# Designing a nanobody against ribosomal protein bL21

Target, bacterial large ribosomal subunit protein bL21: MFAIIETGGKQYRVQEGQQFKVALMDAEPGSEVSLDRVLMVGQGEDVSVGRPVLDGAAVACEVVAHGRDRKIIVFKKKRRKDYRKKQGHRQDFTALKVKSIQV

Starting nanobody (VHH): QVQLVESGGGLVQAGGTLKLSCAASGSSISDYTMAWYRQAPGKQRELVASIFKDGSILYADSVKGRFTISKDNAENTLYLRMNSLKPEDTAVYYCKAARTYRGIRPVYWGQGTQVTVSS

Backbone model:
């Protein structure tokens, strides 16, 4: 069974046991969060599609960790142009693990 | 508030048939996504089948082709017809009603009905 969910203005295809990163959430690692904007659920050939969401469906997730994505600048052996460096974007995120798709 | 009362459980031999009913009161089931779950001793509660408000249906792989979920909005009752029963289907079967309303997701459960399949 998989679900298409929407959170933080982005869509994610998720399955039970899967980890994925979302925009930083105010939730403690080890706690559970419920994502209730479920756009679609599929099981084998069976598909249910929301209008815009499936009423009463949710994805229960465990908060695994918080972090920041930092772009790693890879130094090349020879550089000839464009030394204009900007600091890498820092994107705070929350890593979630799907515990269950509730339908 | 929705109240859910399951019935139709019992003892049946392998290969047999049972029909479970879930009578709802307090609200119309047409406003909810309805589902059957089951829980065997020492196991977690698992989805059996779900029927969404638009009538679309999902089945667990373990029951597909053997079980049929249906509802009757006029009788305010959810059904589960179980054919070709196996000992592995032995569990307490629960009726569930859920909706999402203004960011709140109320979920209601019945008390369950025991299904026992003898070999």
């Amino acid at each position: 069974m998989f679900a298409i969910i929407e959170t933080g203005g982005k869509q994610y295809r998720v399955q039970e046991g899967q980890q994925f990163k979302v925009a930083l959430m105010d939730a403690e690692p080890g706690s559970e969060v419920s994502l209730d904007r479920v756009l679609m659920v599929g099981q084998g050939e069976d598909v249910s599609v929301g209008r815009p969401v499936l009423d009463g469906a949710a994805v229960a997730c465990e908060v695994v960790a918080h972090g920041r994505d930092r772009k790693i600048i890879v130094f090349k052996k020879k550089r000839r142009k464009d030394y204009r460096k900007k600091q890498g974007h820092r994107q705070d995120f929350t890593a979630l693990k799907v515990k269950s798709i509730q339908v | 508030q929705v109240q859910l009362v399951e019935s139709g459980g019992g003892l049946v031999q392998a290969g047999g048939t049972l029909k479970l009913s879930c009578a709802a009161s307090g609200s119309s089931i047409s406003d909810y996504t309805m589902a059957w779950y089951r829980q065997a001793p020492g196991k977690q509660r698992e989805l059996v089948a779900s029927i969404f408000k638009d009538g679309s249906i999902l089945y667990a792989d373990s029951v597909k082709g053997r079980f049929t979920i249906s509802k009757d909005n006029a009788e305010n009752t959810l059904y589960l017809r179980m054919n070709s029963l196996k000992p592995e289907d032995t569990a307490v079967y629960y009726c569930k009603a859920a909706r999402t309303y203004r960011g709140i997701r109320p979920v209601y459960w019945g008390q369950g009905t025991q299904v026992t399949v003898s070999s």

## The site

The site includes a stretch of strands and loops from target V41 to A58, together with target Q102 and V103 at the end of the chain. Target V41, L54 and V103 offer hydrophobic surface, while target D46 and D55 carry negative charge. In the starting design, CDR2 lies across the hydrophobic residues, CDR1 and CDR3 meet the loop around target G56, and framework residues add further contacts.

Numbering is sequential along each chain and follows no antibody scheme. Residues belong to the nanobody unless marked as the target's. All structures and outcomes here are computed, so they describe the predicted quality of an interface that no experiment has tested.

## Round 1: T33I, I57T and A98S

T33I, I57T and A98S together rank better than the start and become the running best. In CDR1, T33 hydrogen-bonds to the backbone of target D55, whereas the nonpolar I33 rests against target G56 and A57. In CDR3, S98 keeps alanine's contact with target G56 and adds a hydrogen bond to its backbone. Position 57 stays peripheral, and K53 loses its salt bridge to target D55. A closer fit to the loop may outweigh that loss, though no single change can take the credit.

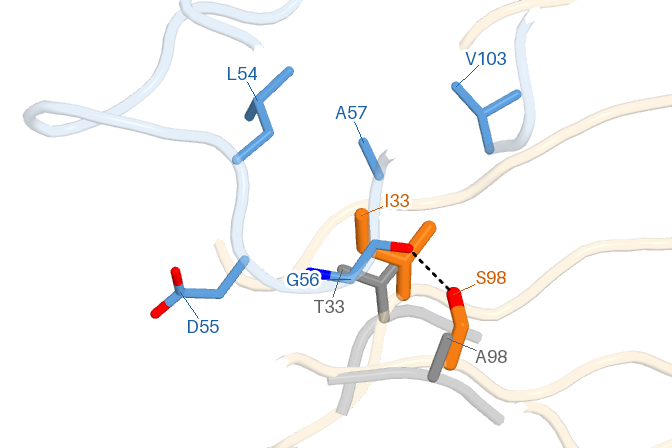
T33I and A98S beside target D55, G56 and A57, with old side chains gray, new ones orange and target residues blue. Each close-up shows one of several predicted models, with close polar atoms joined by dashes; the text counts only contacts that most of the models share.

## Round 2: S56A, S98A and R99S

With S56A, S98A and R99S, predicted affinity is far lower than for the running best. The alanines remove two hydroxyl groups, and with them the hydrogen bonds from S56 to target S48 and from S98 to the backbone of target G56. Position 99 only grazes the target either way, so the lost bonds seem the likelier cause.

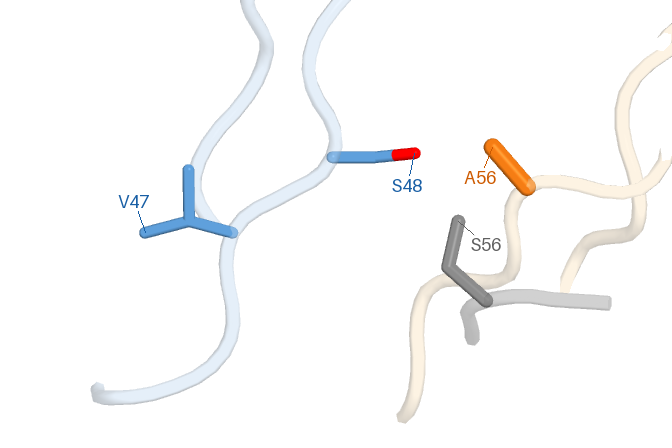
S56A beside target V47 and S48.

## Round 3: L58F

L58F alone ranks far worse. In CDR2, L58 sits against target V41, D46 and V47, but with phenylalanine the nanobody cannot be placed reliably. A rigid ring may fit poorly where a smaller, branched side chain sits well.

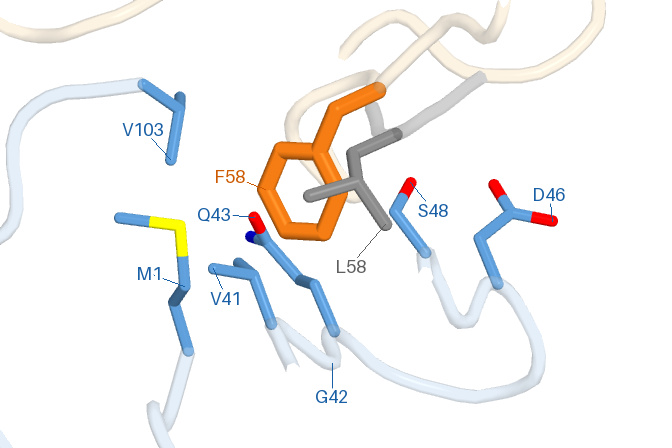
L58F among target V41, Q43, D46 and S48.

## Round 4: Y59F

Y59F leaves the ranking essentially unchanged, and the running best keeps tyrosine. This CDR2 position hydrogen-bonds to target D46 through its backbone, which phenylalanine does too. The tyrosine hydroxyl appears dispensable.

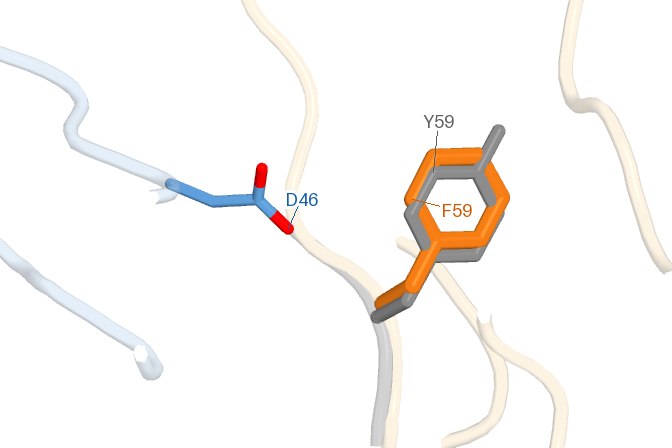
Y59F beside target D46.

## Round 5: S50W

S50W is predicted to weaken binding greatly. The small S50 in CDR2 only brushes target V103, and the tryptophan variant has no dependable binding orientation. The bulky indole probably needs more room than this spot offers.

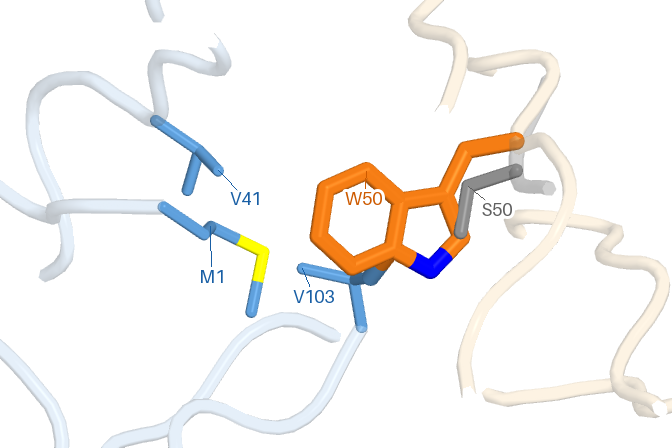
S50W near target M1, V41 and V103.

## Round 6: L58K, K96I and R105E

The combination of L58K, K96I and R105E underperforms badly in silico. It puts a charge where L58 meets target V41 and removes the K96 amine that bonds to the backbone of target V103. It also reverses the charge of R105, which lies along target G56 to A58 and hydrogen-bonds to target G56 and Q102. No trustworthy complex emerges, and any of these changes could be responsible.

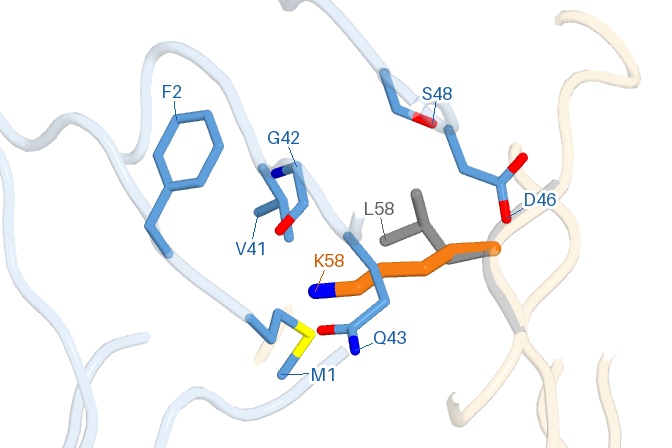
L58K, laid onto the earlier design's pose, near target V41, Q43 and D46.

## Round 7: L58Y

L58Y ranks far lower than the running best. Leucine's packing against target V41, D46 and V47 again gives way to an uncertain placement. Both aromatic replacements fare alike, which suggests a problem of size or shape that a hydroxyl cannot repair.

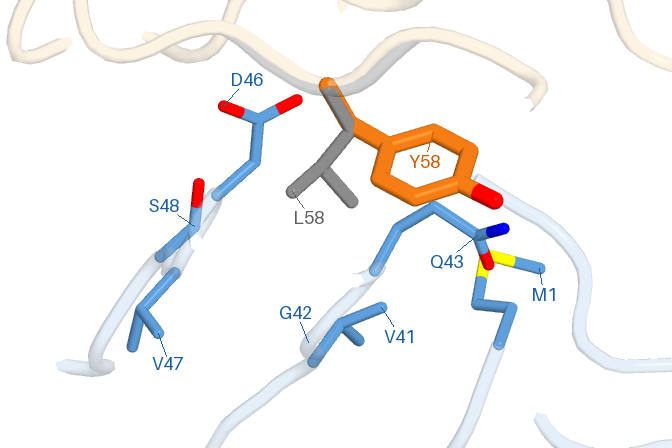
L58Y, laid onto the earlier design's pose, near target V41, D46 and V47.

## Round 8: I33P, S56G and Y59G

Predicted affinity is much lower with I33P, S56G and Y59G. P33 touches target D55 instead of G56 and A57, and S98 loses its hold on target G56. Glycine at 56 gives up the hydrogen bond to target S48, although G59 keeps the backbone bond to target D46. The glycines may also make CDR2 too flexible.

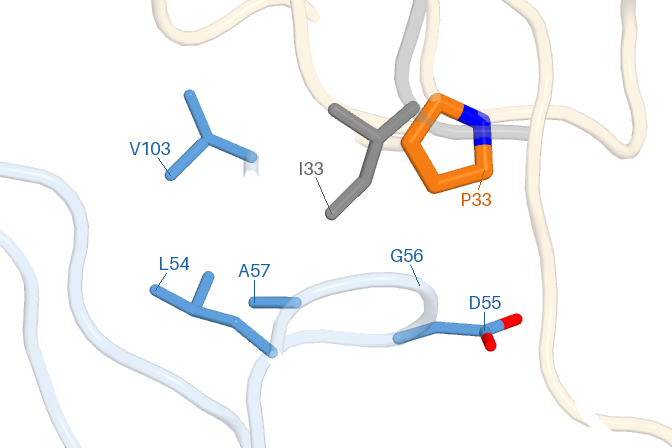
I33P beside target D55, G56 and A57.

## Round 9: T57V

T57V ranks about level with the running best and is not kept. Threonine skims target D46 and S48, and the similarly sized valine skims target D46 and V47. With so little contact, trading a hydroxyl for a methyl seems to matter little.

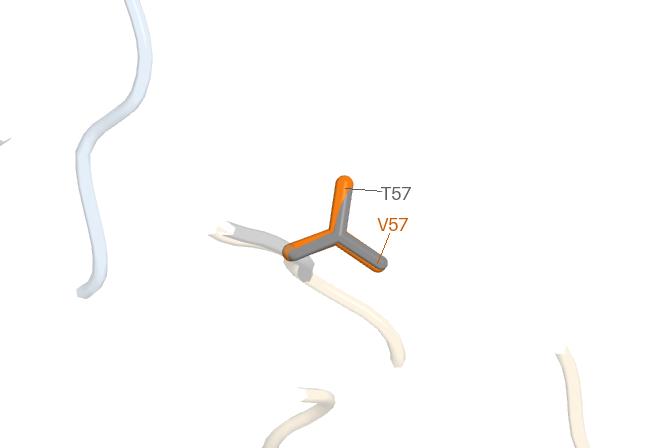
T57V, with no target residue close enough to be drawn.

## Round 10: F52L, L58G and R105S

Together, F52L, L58G and R105S are predicted to weaken binding sharply. Each trims a contacting side chain: F52 against target S48, L54 and V103, L58 against target V41, and R105 along the loop at target G56. The variant's position on the target is unresolved, plausibly because so much packing surface disappears at once.

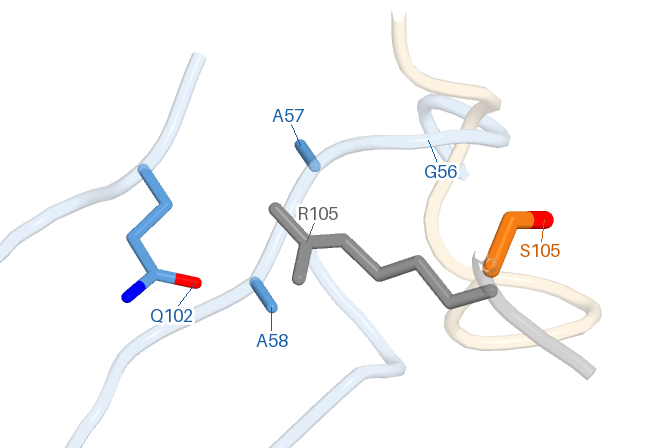
R105S, laid onto the earlier design's pose, near target G56, A57, A58 and Q102.

## Round 11: R99Y, Y101R and P106H

R99Y, Y101R and P106H outperform the round 1 design in silico and enter the running best. Among these CDR3 positions, 99 stays at the fringe of target G56, and 101 and 106 have no lasting contact before or after. Elsewhere, K53 regains its salt bridge to target D55, L47 moves from target M1 and V103 to Q43, and Y37 loses its bond to target V103. The changed residues' own contacts do not explain the gain, which may be indirect.

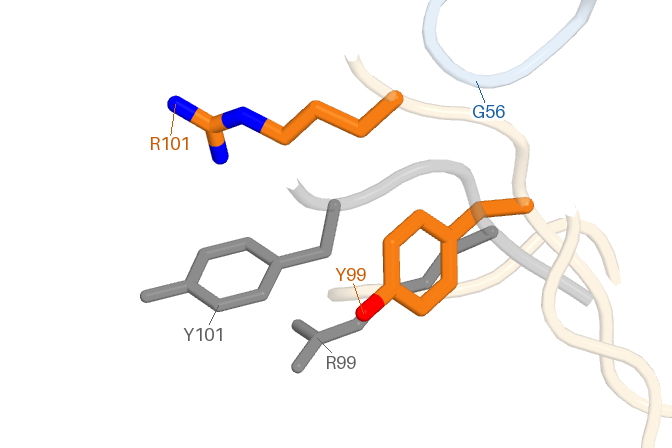
R99Y and Y101R with target G56, the old binder laid onto the new pose.

## Round 12: I33A, D54S and L58F

I33A, D54S and L58F rank far worse than the new running best. I33 by now touches target G56, A57 and V103, of which alanine reaches only G56. S54 loses the salt bridge that D54 makes to target R51. F58 keeps target V41 to Q43 but trades target D46 to S48 for M1, and the nanobody shifts on the site. Given round 3, L58F probably contributes to the drop.

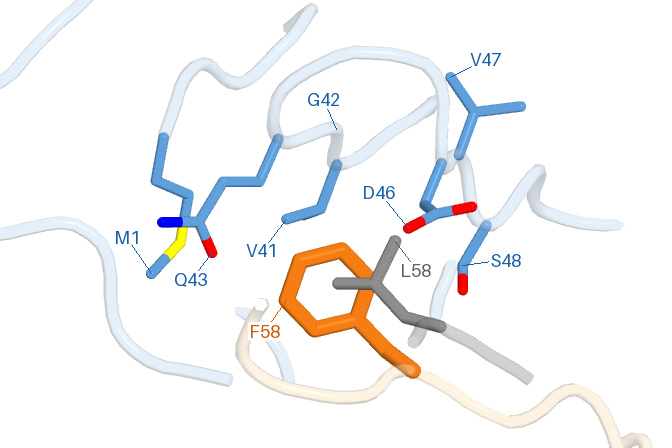
L58F among target M1, V41, Q43 and D46.

## Round 13: S50L

S50L is predicted to strengthen binding and joins the running best. Serine has no persistent contact at this stage, whereas leucine reaches target V103, and nearby F52 gains contact with target V41. Compared with the tryptophan of round 5, leucine appears to fill a hydrophobic gap without crowding it.

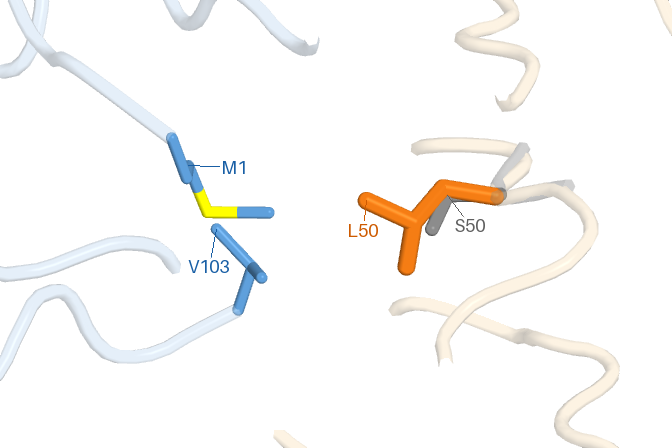
S50L beside target M1 and V103.

## Round 14: L50M, F52I and Y59L

With L50M, F52I and Y59L, the design ranks far lower. M50 still meets target V103, but I52 keeps only target S48 and L54, losing the ring's reach to target V41 and V103. The nanobody shifts, and L59 lacks the backbone bond to target D46. Since even glycine keeps that bond in round 8, its loss may follow from the shift.

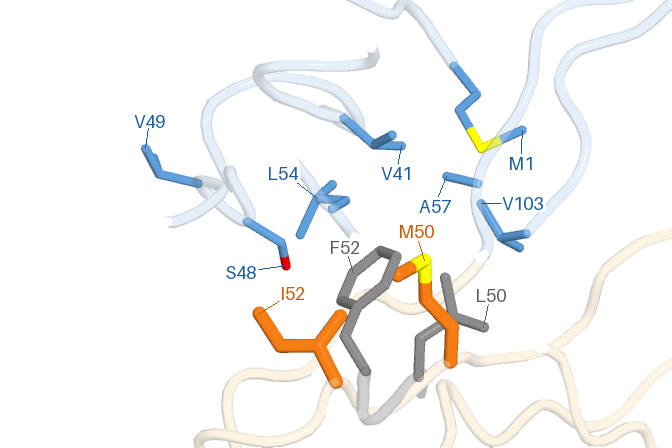
F52I and L50M among target V41, S48, L54 and V103.

## Round 15: I33T, S98A and H106Y

I33T, S98A and H106Y lower predicted affinity by a wide margin. T33 returns to its bond with the backbone of target D55, giving up packing on target G56, A57 and V103. A98 cannot make the hydrogen bond that S98 now directs to the backbone of target V103. Position 106 still has no stable contact, so the two reversions are the likelier cause.

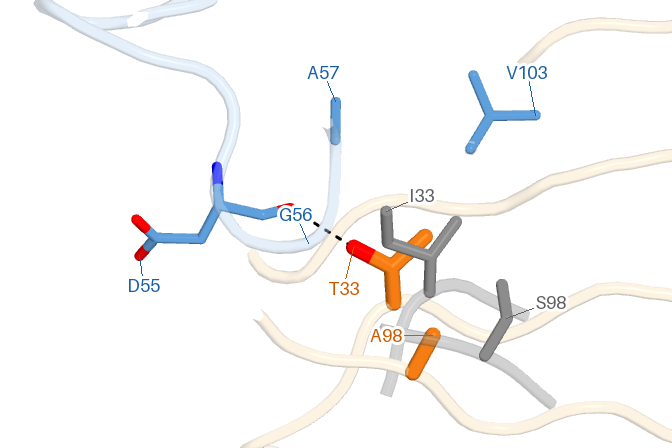
I33T and S98A beside target D55, G56, A57 and V103.

## Round 16: Y99Q

Y99Q makes no appreciable difference to the ranking, so tyrosine stays. Both side chains merely graze target G56, which suggests that the gain in round 11 does not need an aromatic ring here.

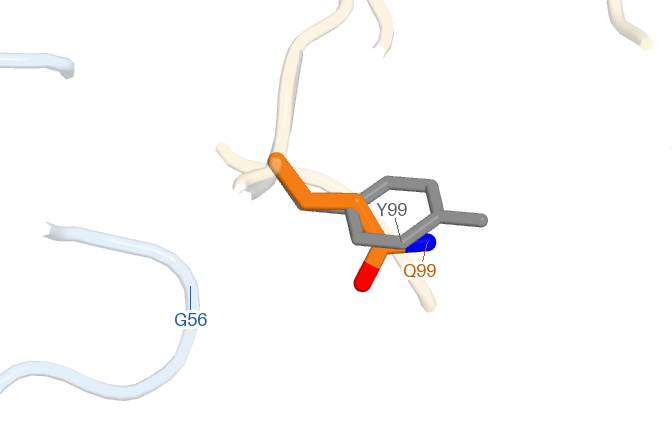
Y99Q beside target G56.

## The resulting design

The overall best comes from round 13 and ranks far better than the start. It carries T33I, S50L, I57T, A98S, R99Y, Y101R and P106H.

Final nanobody: QVQLVESGGGLVQAGGTLKLSCAASGSSISDYIMAWYRQAPGKQRELVALIFKDGSTLYADSVKGRFTISKDNAENTLYLRMNSLKPEDTAVYYCKASYTRRGIRHVYWGQGTQVTVSS

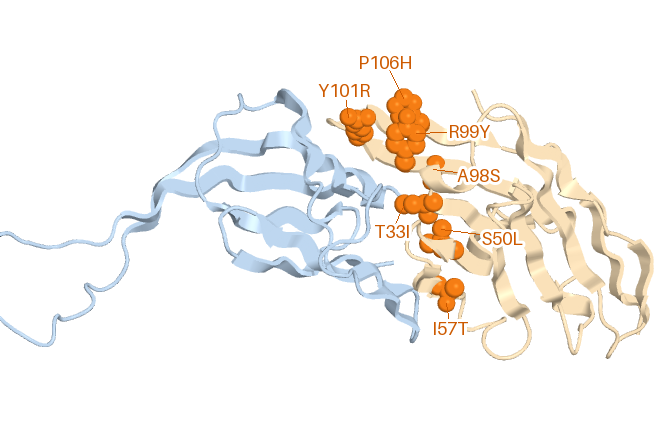
The whole final complex, with the target pale blue, the nanobody pale orange and side chains that differ from the start as orange spheres.

## What this target wants from a binder

The predictions favor a closely fitted hydrophobic center in CDR2: L50 on target V103, F52 across target V41, S48, L54 and V103, and L58 along target V41 to Q43 and D46 to S48. Single changes support leucine at 50 and 58. The case for aromatic F52, for nonpolar I33 on the target loop and for a small hydrogen-bond donor at 98 rests on combined changes.

Polar contacts surround this center in the modelled complex. K53 and K64 pair with target D55 and D46, K96 and S98 bond to the backbone of target V103, and T100 and R105 engage target Q102. Positions 57 and 99 tolerate the single changes tried, and 59 accepts phenylalanine.

The predictions argue against phenylalanine or tyrosine at 58, tryptophan at 50, and combinations that strip away several packing side chains or hydrogen bonds at once.